# Side-chain swaps in an antibody Fv against ThiS

The target was ThiS from Burkholderiales, a small sulfur carrier protein of thiamine biosynthesis. Its binding site spanned strands and adjoining loops, with a hydrophobic patch bordered by polar and charged residues.

Target sequence: MSRNANLTTPAPARSATAAPTGDARRNIRFNGEAMQTAAPTLQALLDARGLDPTRQAFVCAVNGTFVPRTRWAGQVLAADDCVDIITPVVGG

Starting Fv: VH: QVQLVQSGAEVKKPGASVKVSCKAFGYTSTDYAMHWVRQAPGQGLEWVGWIIFAIGIANYAQKFQGRVTMTRDTSISTAYMELSRLRSDDTAVYYCARRNPPDLTRFIWGQGTMVTVSS VL: DIQMTQSPSSVSASVGDRVTIACRASESITKYLNWYQQRPGKAPQLLIYAASSLESGVPSRFSGSGSGTDFTLTINSLQPEDFATYYCQQHLSTRLTFGGGTKLEIK

A model of the two together, with the target as the first chain:
């Protein structure tokens, strides 16, 4: 059983005064580019970016681990997650 | 525990192709990628690419694009890496490696396959 | 791709010494950093995963620290079997990259 869901940099203990309240946005990396998102899951992120695998095939990874389509809705995104979208090269 | 066993050493001439195999034993979830990494004599480790067992989709380092093909046979838990148009600087040990559940931050490596390209 | 810079490239040390090896990532990899030991003619062997977690069977004289971009492997009280080459590896990206290696030699 994997223990890798939510691997993130440990928050500094006792950083109580800078707690992010009222702002659901978090920093992630998307294909290497820093961005902010309010999307709670990989599926929500893909929807927000208009990415539809029925129109063009792609695979997804979060923090270097591939996530099959059936698990996209359950894949929670955390601060500093690295999301990679990889499109097969046609004719390559 | 997963164990990765690779095919034996190969000696090839420039211009030929080589196909290295990597068989996984034990837990063999098909959702994870098999990575290929090579090491030329006296040199560091160089990522070649990956293939996802379940769907057969691969991604290659730019340096190898057009010369490498990765395939797999899920029925025997085996991944393959084929490198074509070999040249002397392709001489290296070729390793397969994959994530080693249940902790996906861990990797397990095959024993390596020496490929020697000599004229 | 995320570049990994490892230093020093080599170090000479004696049995009993404490050795520190550094690895820097070109961008934050949080703690998706592994350390490997490689003896001549052998595959790399995992020592440390998730930056600081010790792999089963690895002696406690090995320790890892750091997160983000700066990481350290420490070997306390060096033993004869520790003379090998050490590599760091990032796996935050699907496109794995490695440090250039540190060869640890007997003085």

Numbering runs sequentially along each chain. Binder residues are labelled VH or VL, and all others belong to ThiS. Every structure and effect on binding here was computed by a predictive model, and none was measured.

## Step 1: VH L104T and VL T94S

VH Leu104 initially touched target Ser2, while VL Thr94 lay against Gly64 and Phe66. Predicted affinity following these swaps turned out far lower, and the start remained the running best. The variant could not be placed reliably. Both swaps removed nonpolar surface, so either might have loosened the fit.

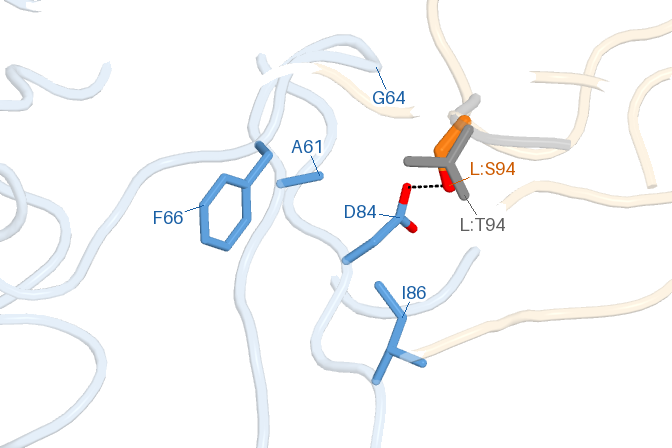
VL T94S near Ala61, Gly64, Phe66, Asp84 and Ile86, with the old side chain gray, the new one orange and target residues blue. In every panel, a dashed line is a polar contact in that particular model; the text goes by what most predictions agree on, which may be fewer bonds.

## Step 2: VL Y32F/S93K/T94N

VL Tyr32 hydrogen-bonded to target Asn63, VL Ser93 grazed Gly64 and Asp84, and VL Thr94 met Gly64 and Phe66. When these swaps were applied, binding was predicted to weaken sharply, and they were dropped. No dependable pose emerged. Losing the tyrosine hydroxyl or putting an amide beside target Phe66 could have contributed.

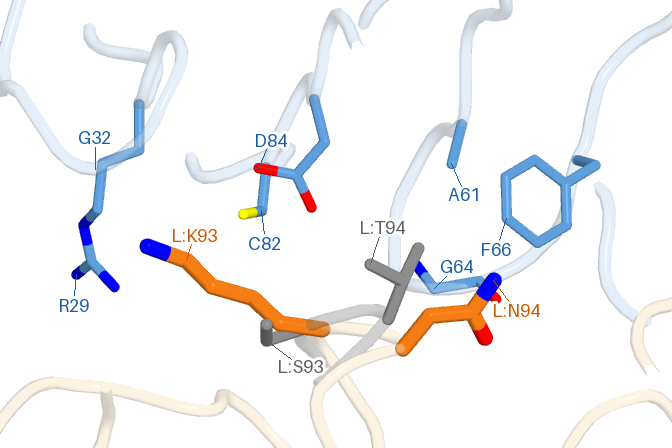
VL T94N/S93K laid onto the earlier pose, near target Gly64, Phe66, Cys82 and Asp84.

## Step 3: VH I52Y

VH Ile52 rested on target Val59 and Phe66. This swap amounted to a predicted upgrade to binding and gave a new running best.

Tyrosine kept both partners, while VH Trp50 and VH Ile55 gained contact with Val59 and VH Ile57 reached target Ala57. VH Tyr32 left Thr65, and VL Tyr32 lost its hydrogen bond to Asn63. Broader hydrophobic packing probably outweighed those losses.

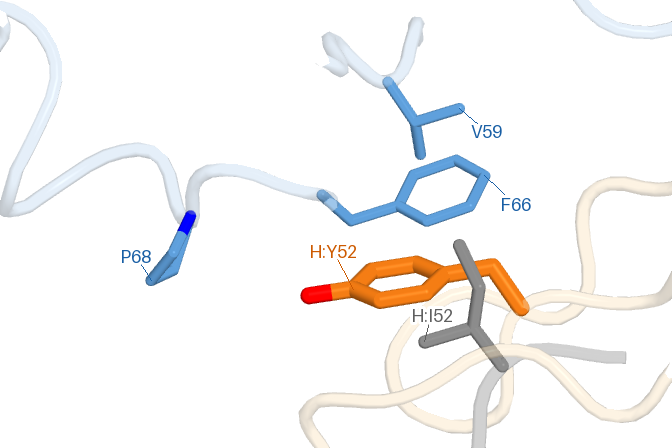
VH I52Y beside target Val59, Phe66 and Pro68.

## Step 4: VH D31Q and VL L92E/T94L

VH Asp31 touched target Pro68 and formed a salt bridge with Arg71. VL Leu92 lay against Asn63 and Cys82, its backbone bonded to Gly64. VL Thr94, beside Gly64 and Phe66, now also hydrogen-bonded to Asp84.

Modelled affinity came out far lower, leaving the running best unchanged. The binding geometry was uncertain, but glutamate near target Asp84 may have been repelled, and leucine lacked threonine's hydroxyl.

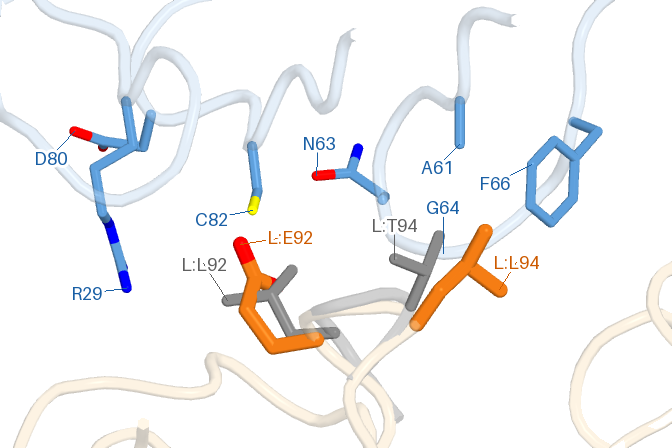
VL T94L/L92E laid onto the earlier pose, near target Asn63, Gly64, Phe66 and Cys82.

## Step 5: VH A54D and VL T94F

VH Ala54 had no consistent partner, whereas VL Thr94 sat among target Gly64, Phe66 and Asp84. With these swaps, binding was expected to weaken greatly, and neither was kept. No pose was trustworthy. Smaller, polar and bulky replacements of VL Thr94 had all accompanied large losses, suggesting a close fit for threonine, although none was tested alone.

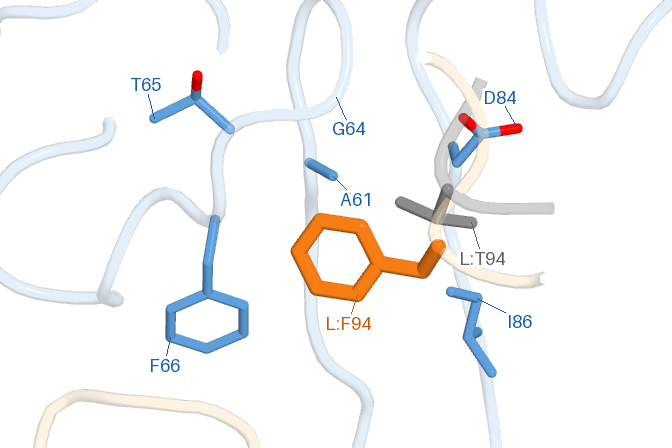
VL T94F among target Ala61, Gly64, Phe66, Asp84 and Ile86.

## Step 6: VH Y52I and VL S93T

VH Tyr52 covered target Val59 and Phe66, and VL Ser93 skimmed Gly64, Cys82 and Asp84. The pair counted as a predicted downgrade and was set aside.

VL Thr93 made the same faint contacts, but VH Ile52 held only Phe66. The neighbouring packing gained in step 3 disappeared, which probably explained the decline despite a restored hydrogen bond to target Asn63.

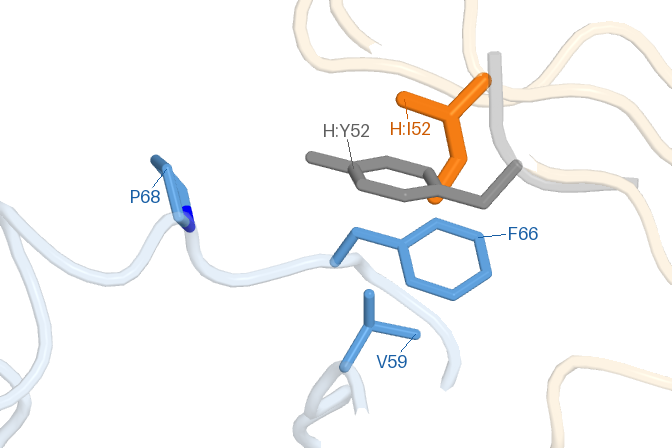
VH Y52I beside target Val59, Phe66 and Pro68.

## Step 7: VH Y52I/L104S

In the running best, VH Tyr52 met target Val59 and Phe66, and VH Leu104 leaned on Thr65. Computed affinity after the swaps turned out lower, so both residues stayed.

The pose shifted, with VH Ser104 only brushing Leu7 and Thr8. VH Ile52 kept both partners, but other packing on Val59 and Pro68 was lost. Thinner hydrophobic coverage was a plausible cause.

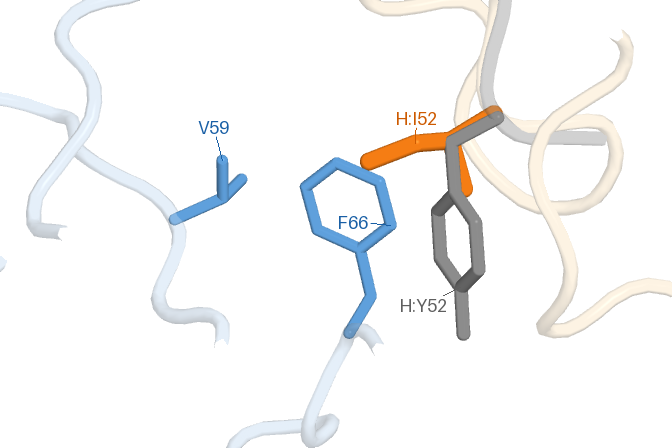
VH Y52I near target Val59 and Phe66, with the old binder laid onto the new pose.

## Step 8: VH A33M/I55V and VL S93T

VH Ala33 touched target Phe66, VH Ile55 touched Val59, and VL Ser93 made only glancing contacts. When the swaps were applied, binding was predicted to weaken severely, and the running best stood. No reliable complex was available to explain this. Methionine may have crowded VH Tyr52, or valine may have fallen short of target Val59.

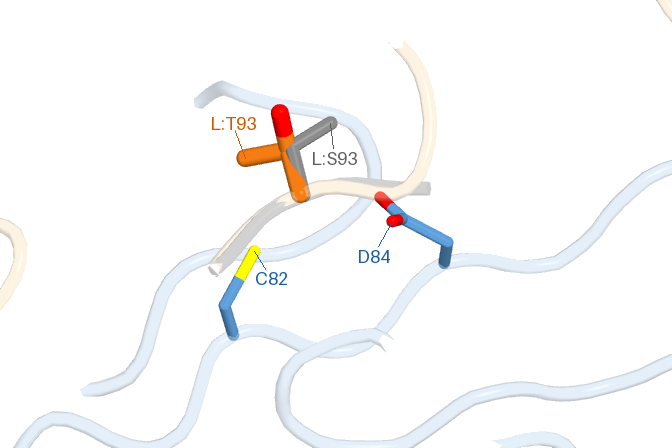
VL S93T laid onto the earlier pose, near target Cys82 and Asp84.

## Step 9: VH Y52G/I55V and VL S93T

VH Tyr52 and VH Ile55 shared target Val59, the tyrosine also met Phe66, and VL Ser93 hardly reached the target. This set was a large downgrade to modelled binding and was discarded. Its placement was unresolved. Glycine removes the side chain and frees the backbone, which may have undermined this loop's hydrophobic surface.

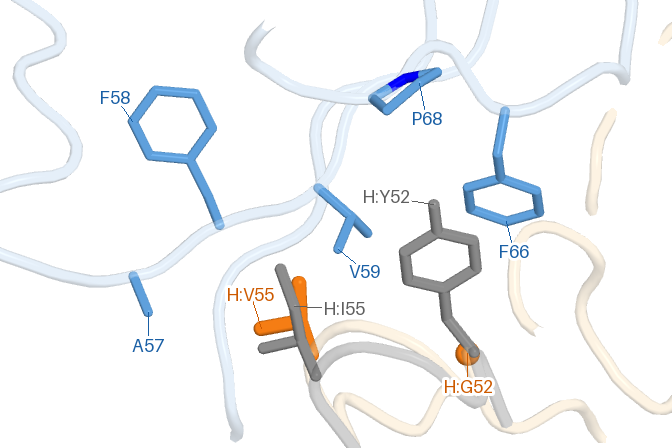
VH I55V/Y52G laid onto the earlier pose, near target Ala57, Val59, Phe66 and Pro68.

## Step 10: VH R99S and VL E27I

VH Arg99 hydrogen-bonded to the backbone of target Gly64, and VL Glu27 formed a salt bridge with Arg29. Predicted affinity turned out about the same, and the running best was retained.

VH Ser99 had no stable contact, while VL Ile27 lay against Arg29. VH Ile57 gained Ile86, and the salt bridge to Arg71 was lost. New packing may have offset the losses, or these polar bonds may have offered little over bonds to water.

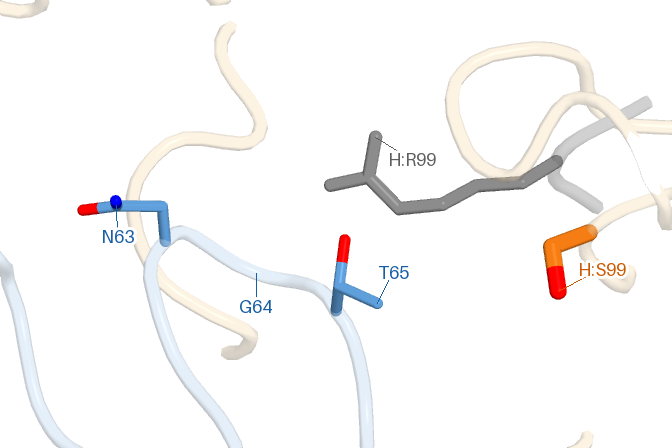
VH R99S near target Asn63, Gly64 and Thr65.

## Step 11: VH A33M/Y52I

VH Ala33 and VH Tyr52 both contacted target Phe66, with the tyrosine also on Val59. With this pair applied, binding was predicted to strengthen, and the variant became the running best.

Both new residues kept those partners. VH Ile55 reached Phe66, and hydrogen bonds to Thr65 and Asn63 returned, though VH Trp50 left Val59 and Phe66, and VH Asp31 left Pro68.

This design differed from the start only by VH A33M, which isolated methionine's benefit. Its flexible chain probably fitted against Phe66 more fully than alanine's methyl. Step 8 suggested that the benefit depended on its neighbours.

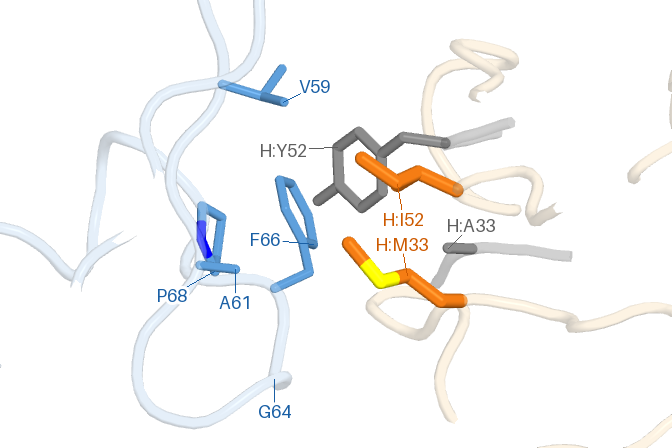
VH Y52I/A33M around target Val59, Ala61, Gly64, Phe66 and Pro68.

## Step 12: VH W50L and VL Y32T/H91T

VH Trp50 rested on target Ile86, VL Tyr32 packed against and hydrogen-bonded to Asn63, and VL His91 grazed Asn63 and Gly64. The swaps amounted to a major predicted downgrade and were not kept.

VH Leu50 and VL Thr32 had no lasting contacts, VL Thr91 only brushed Asn63, and VH Ile52 lost Val59. The smaller side chains probably could not span the gaps that the rings had filled.

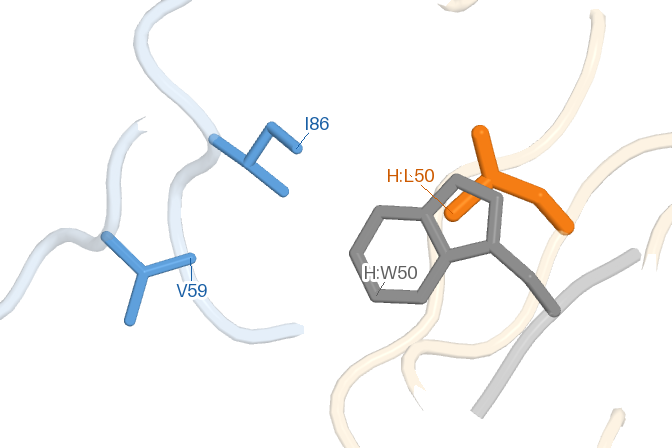
VH W50L near target Val59 and Ile86.

## Step 13: VH S29Y/P101S and VL Y32N

Neither VH Ser29 nor VH Pro101 consistently touched the target, while VL Tyr32 engaged Asn63. Computed affinity turned out lower, and the running best held.

In a shifted pose, VH Tyr29 grazed Arg71, neither VH Ser101 nor VL Asn32 found a regular partner, and VH Ile57 left Pro88. As in step 12, losing the tyrosine against Asn63 may have mattered, even though VH Arg99 now bonded to that residue's backbone.

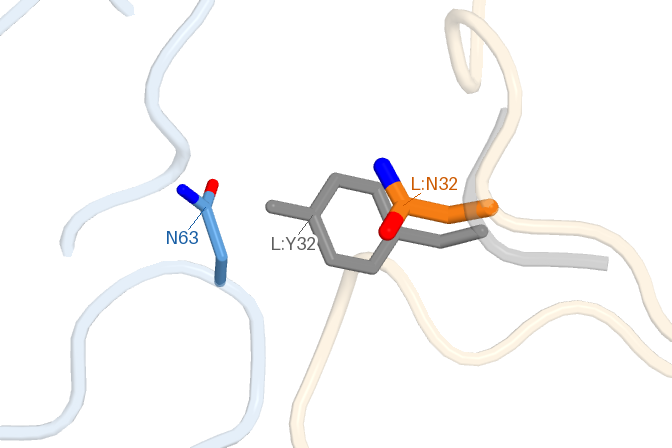
VL Y32N beside target Asn63.

## Step 14: VH D31L/I57L and VL S93N

VH Asp31 paired with target Arg71, VH Ile57 lay on Val59 and Pro88, and VL Ser93 skimmed Gly64 and Asp84. When these swaps were applied, binding was expected to strengthen, and all were carried into the running best.

VH Leu31 traded the salt bridge for packing on Pro68, VH Leu57 met Pro88 and Val90, and VL Asn93 remained peripheral. VH Arg72 gained a backbone hydrogen bond with Gly92, VL Thr94 reached Ile86, and VL Leu92 left Asn63. Nonpolar packing and a better hold on the target's C-terminal tail probably helped, but no single swap could be credited.

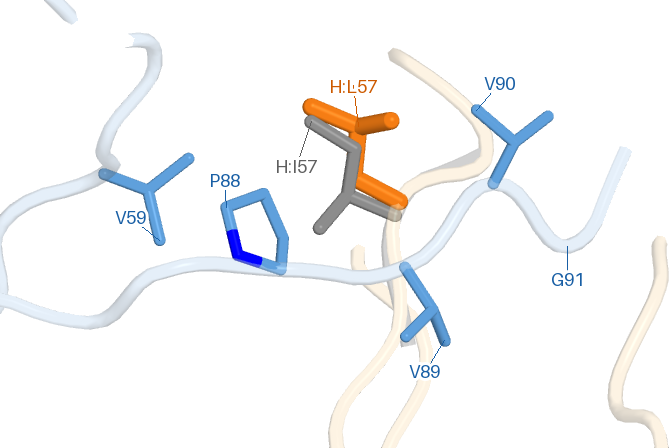
VH I57L near target Val59, Pro88, Val89, Val90 and Gly91.

## Step 15: VH I52M/L104E

VH Ile52 sat against target Val59 and Phe66, and VH Leu104 against Thr65. The pair was a steep downgrade to predicted binding and was dropped. No credible pose remained. Losing isoleucine's branched shape or bringing a charge into a packing position could have been responsible.

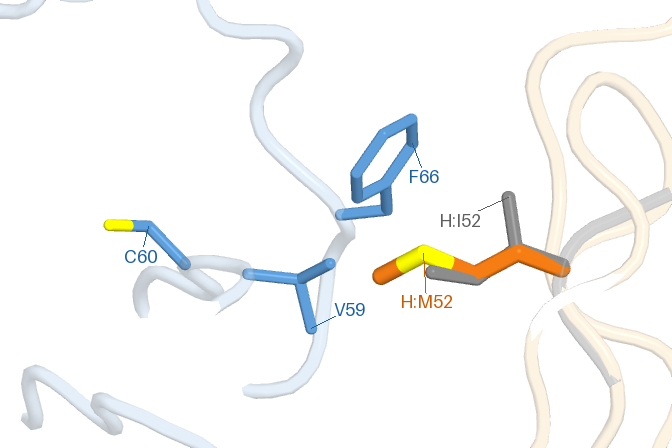
VH I52M laid onto the earlier pose, near target Val59, Cys60 and Phe66.

## Step 16: VH L104D

This swap changed only VH Leu104, which rested on target Thr65. Modelled affinity turned out far lower, so leucine stayed. Aspartate scarcely reached Thr65. Its short, charged side chain probably packed poorly and was costly to withdraw from water, a cost that glutamate may have shared in step 15.

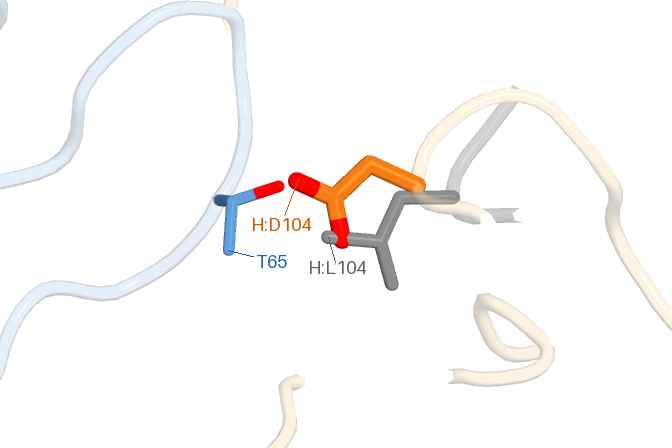
VH L104D beside target Thr65.

## The resulting design: VH D31L/A33M/I57L and VL S93N

The overall best came from step 14 and was predicted to bind far better than the start.

Final Fv: VH: QVQLVQSGAEVKKPGASVKVSCKAFGYTSTLYMMHWVRQAPGQGLEWVGWIIFAIGLANYAQKFQGRVTMTRDTSISTAYMELSRLRSDDTAVYYCARRNPPDLTRFIWGQGTMVTVSS VL: DIQMTQSPSSVSASVGDRVTIACRASESITKYLNWYQQRPGKAPQLLIYAASSLESGVPSRFSGSGSGTDFTLTINSLQPEDFATYYCQQHLNTRLTFGGGTKLEIK

Its confidently modelled interface extended along the target's tail. Backbone hydrogen bonds joined VH Ala58 to Val89, VH Gly56 to Gly91 and Gly92, and the framework residue VH Arg72 to Gly92.

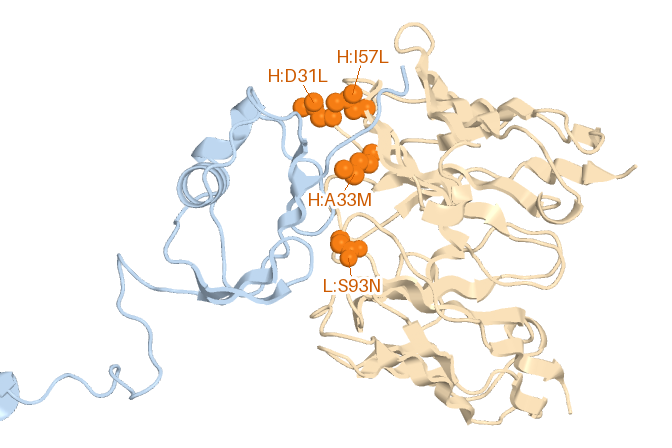
The whole final complex, with the target pale blue, the binder pale orange and side chains that differ from the start as orange spheres.

## What ThiS wants from a binder

The predictions favored fitted hydrophobic coverage of target Val59 and Phe66, provided together by VH Met33, VH Ile52 and VH Ile55. Around that centre they favored VH Trp50 on Ile86, VH Leu104 on Thr65 and, as part of a joint change, VH Leu31 on Pro68 and VH Leu57 against the backbone-paired tail.

At the target's Asn63–Gly64 turn, the preferred designs kept the ring and hydroxyl of VL Tyr32, the backbone bond of VL Leu92 and the compact VL Thr94. Salt bridges to Arg29 and Arg71 appeared more negotiable.

The clearest thing to avoid was an acidic residue at VH 104. With less certainty, because the swaps came in groups, the predictions also argued against replacing VL Thr94, shrinking VH Trp50 or VL Tyr32, and either hollowing out or overfilling the cluster around target Phe66.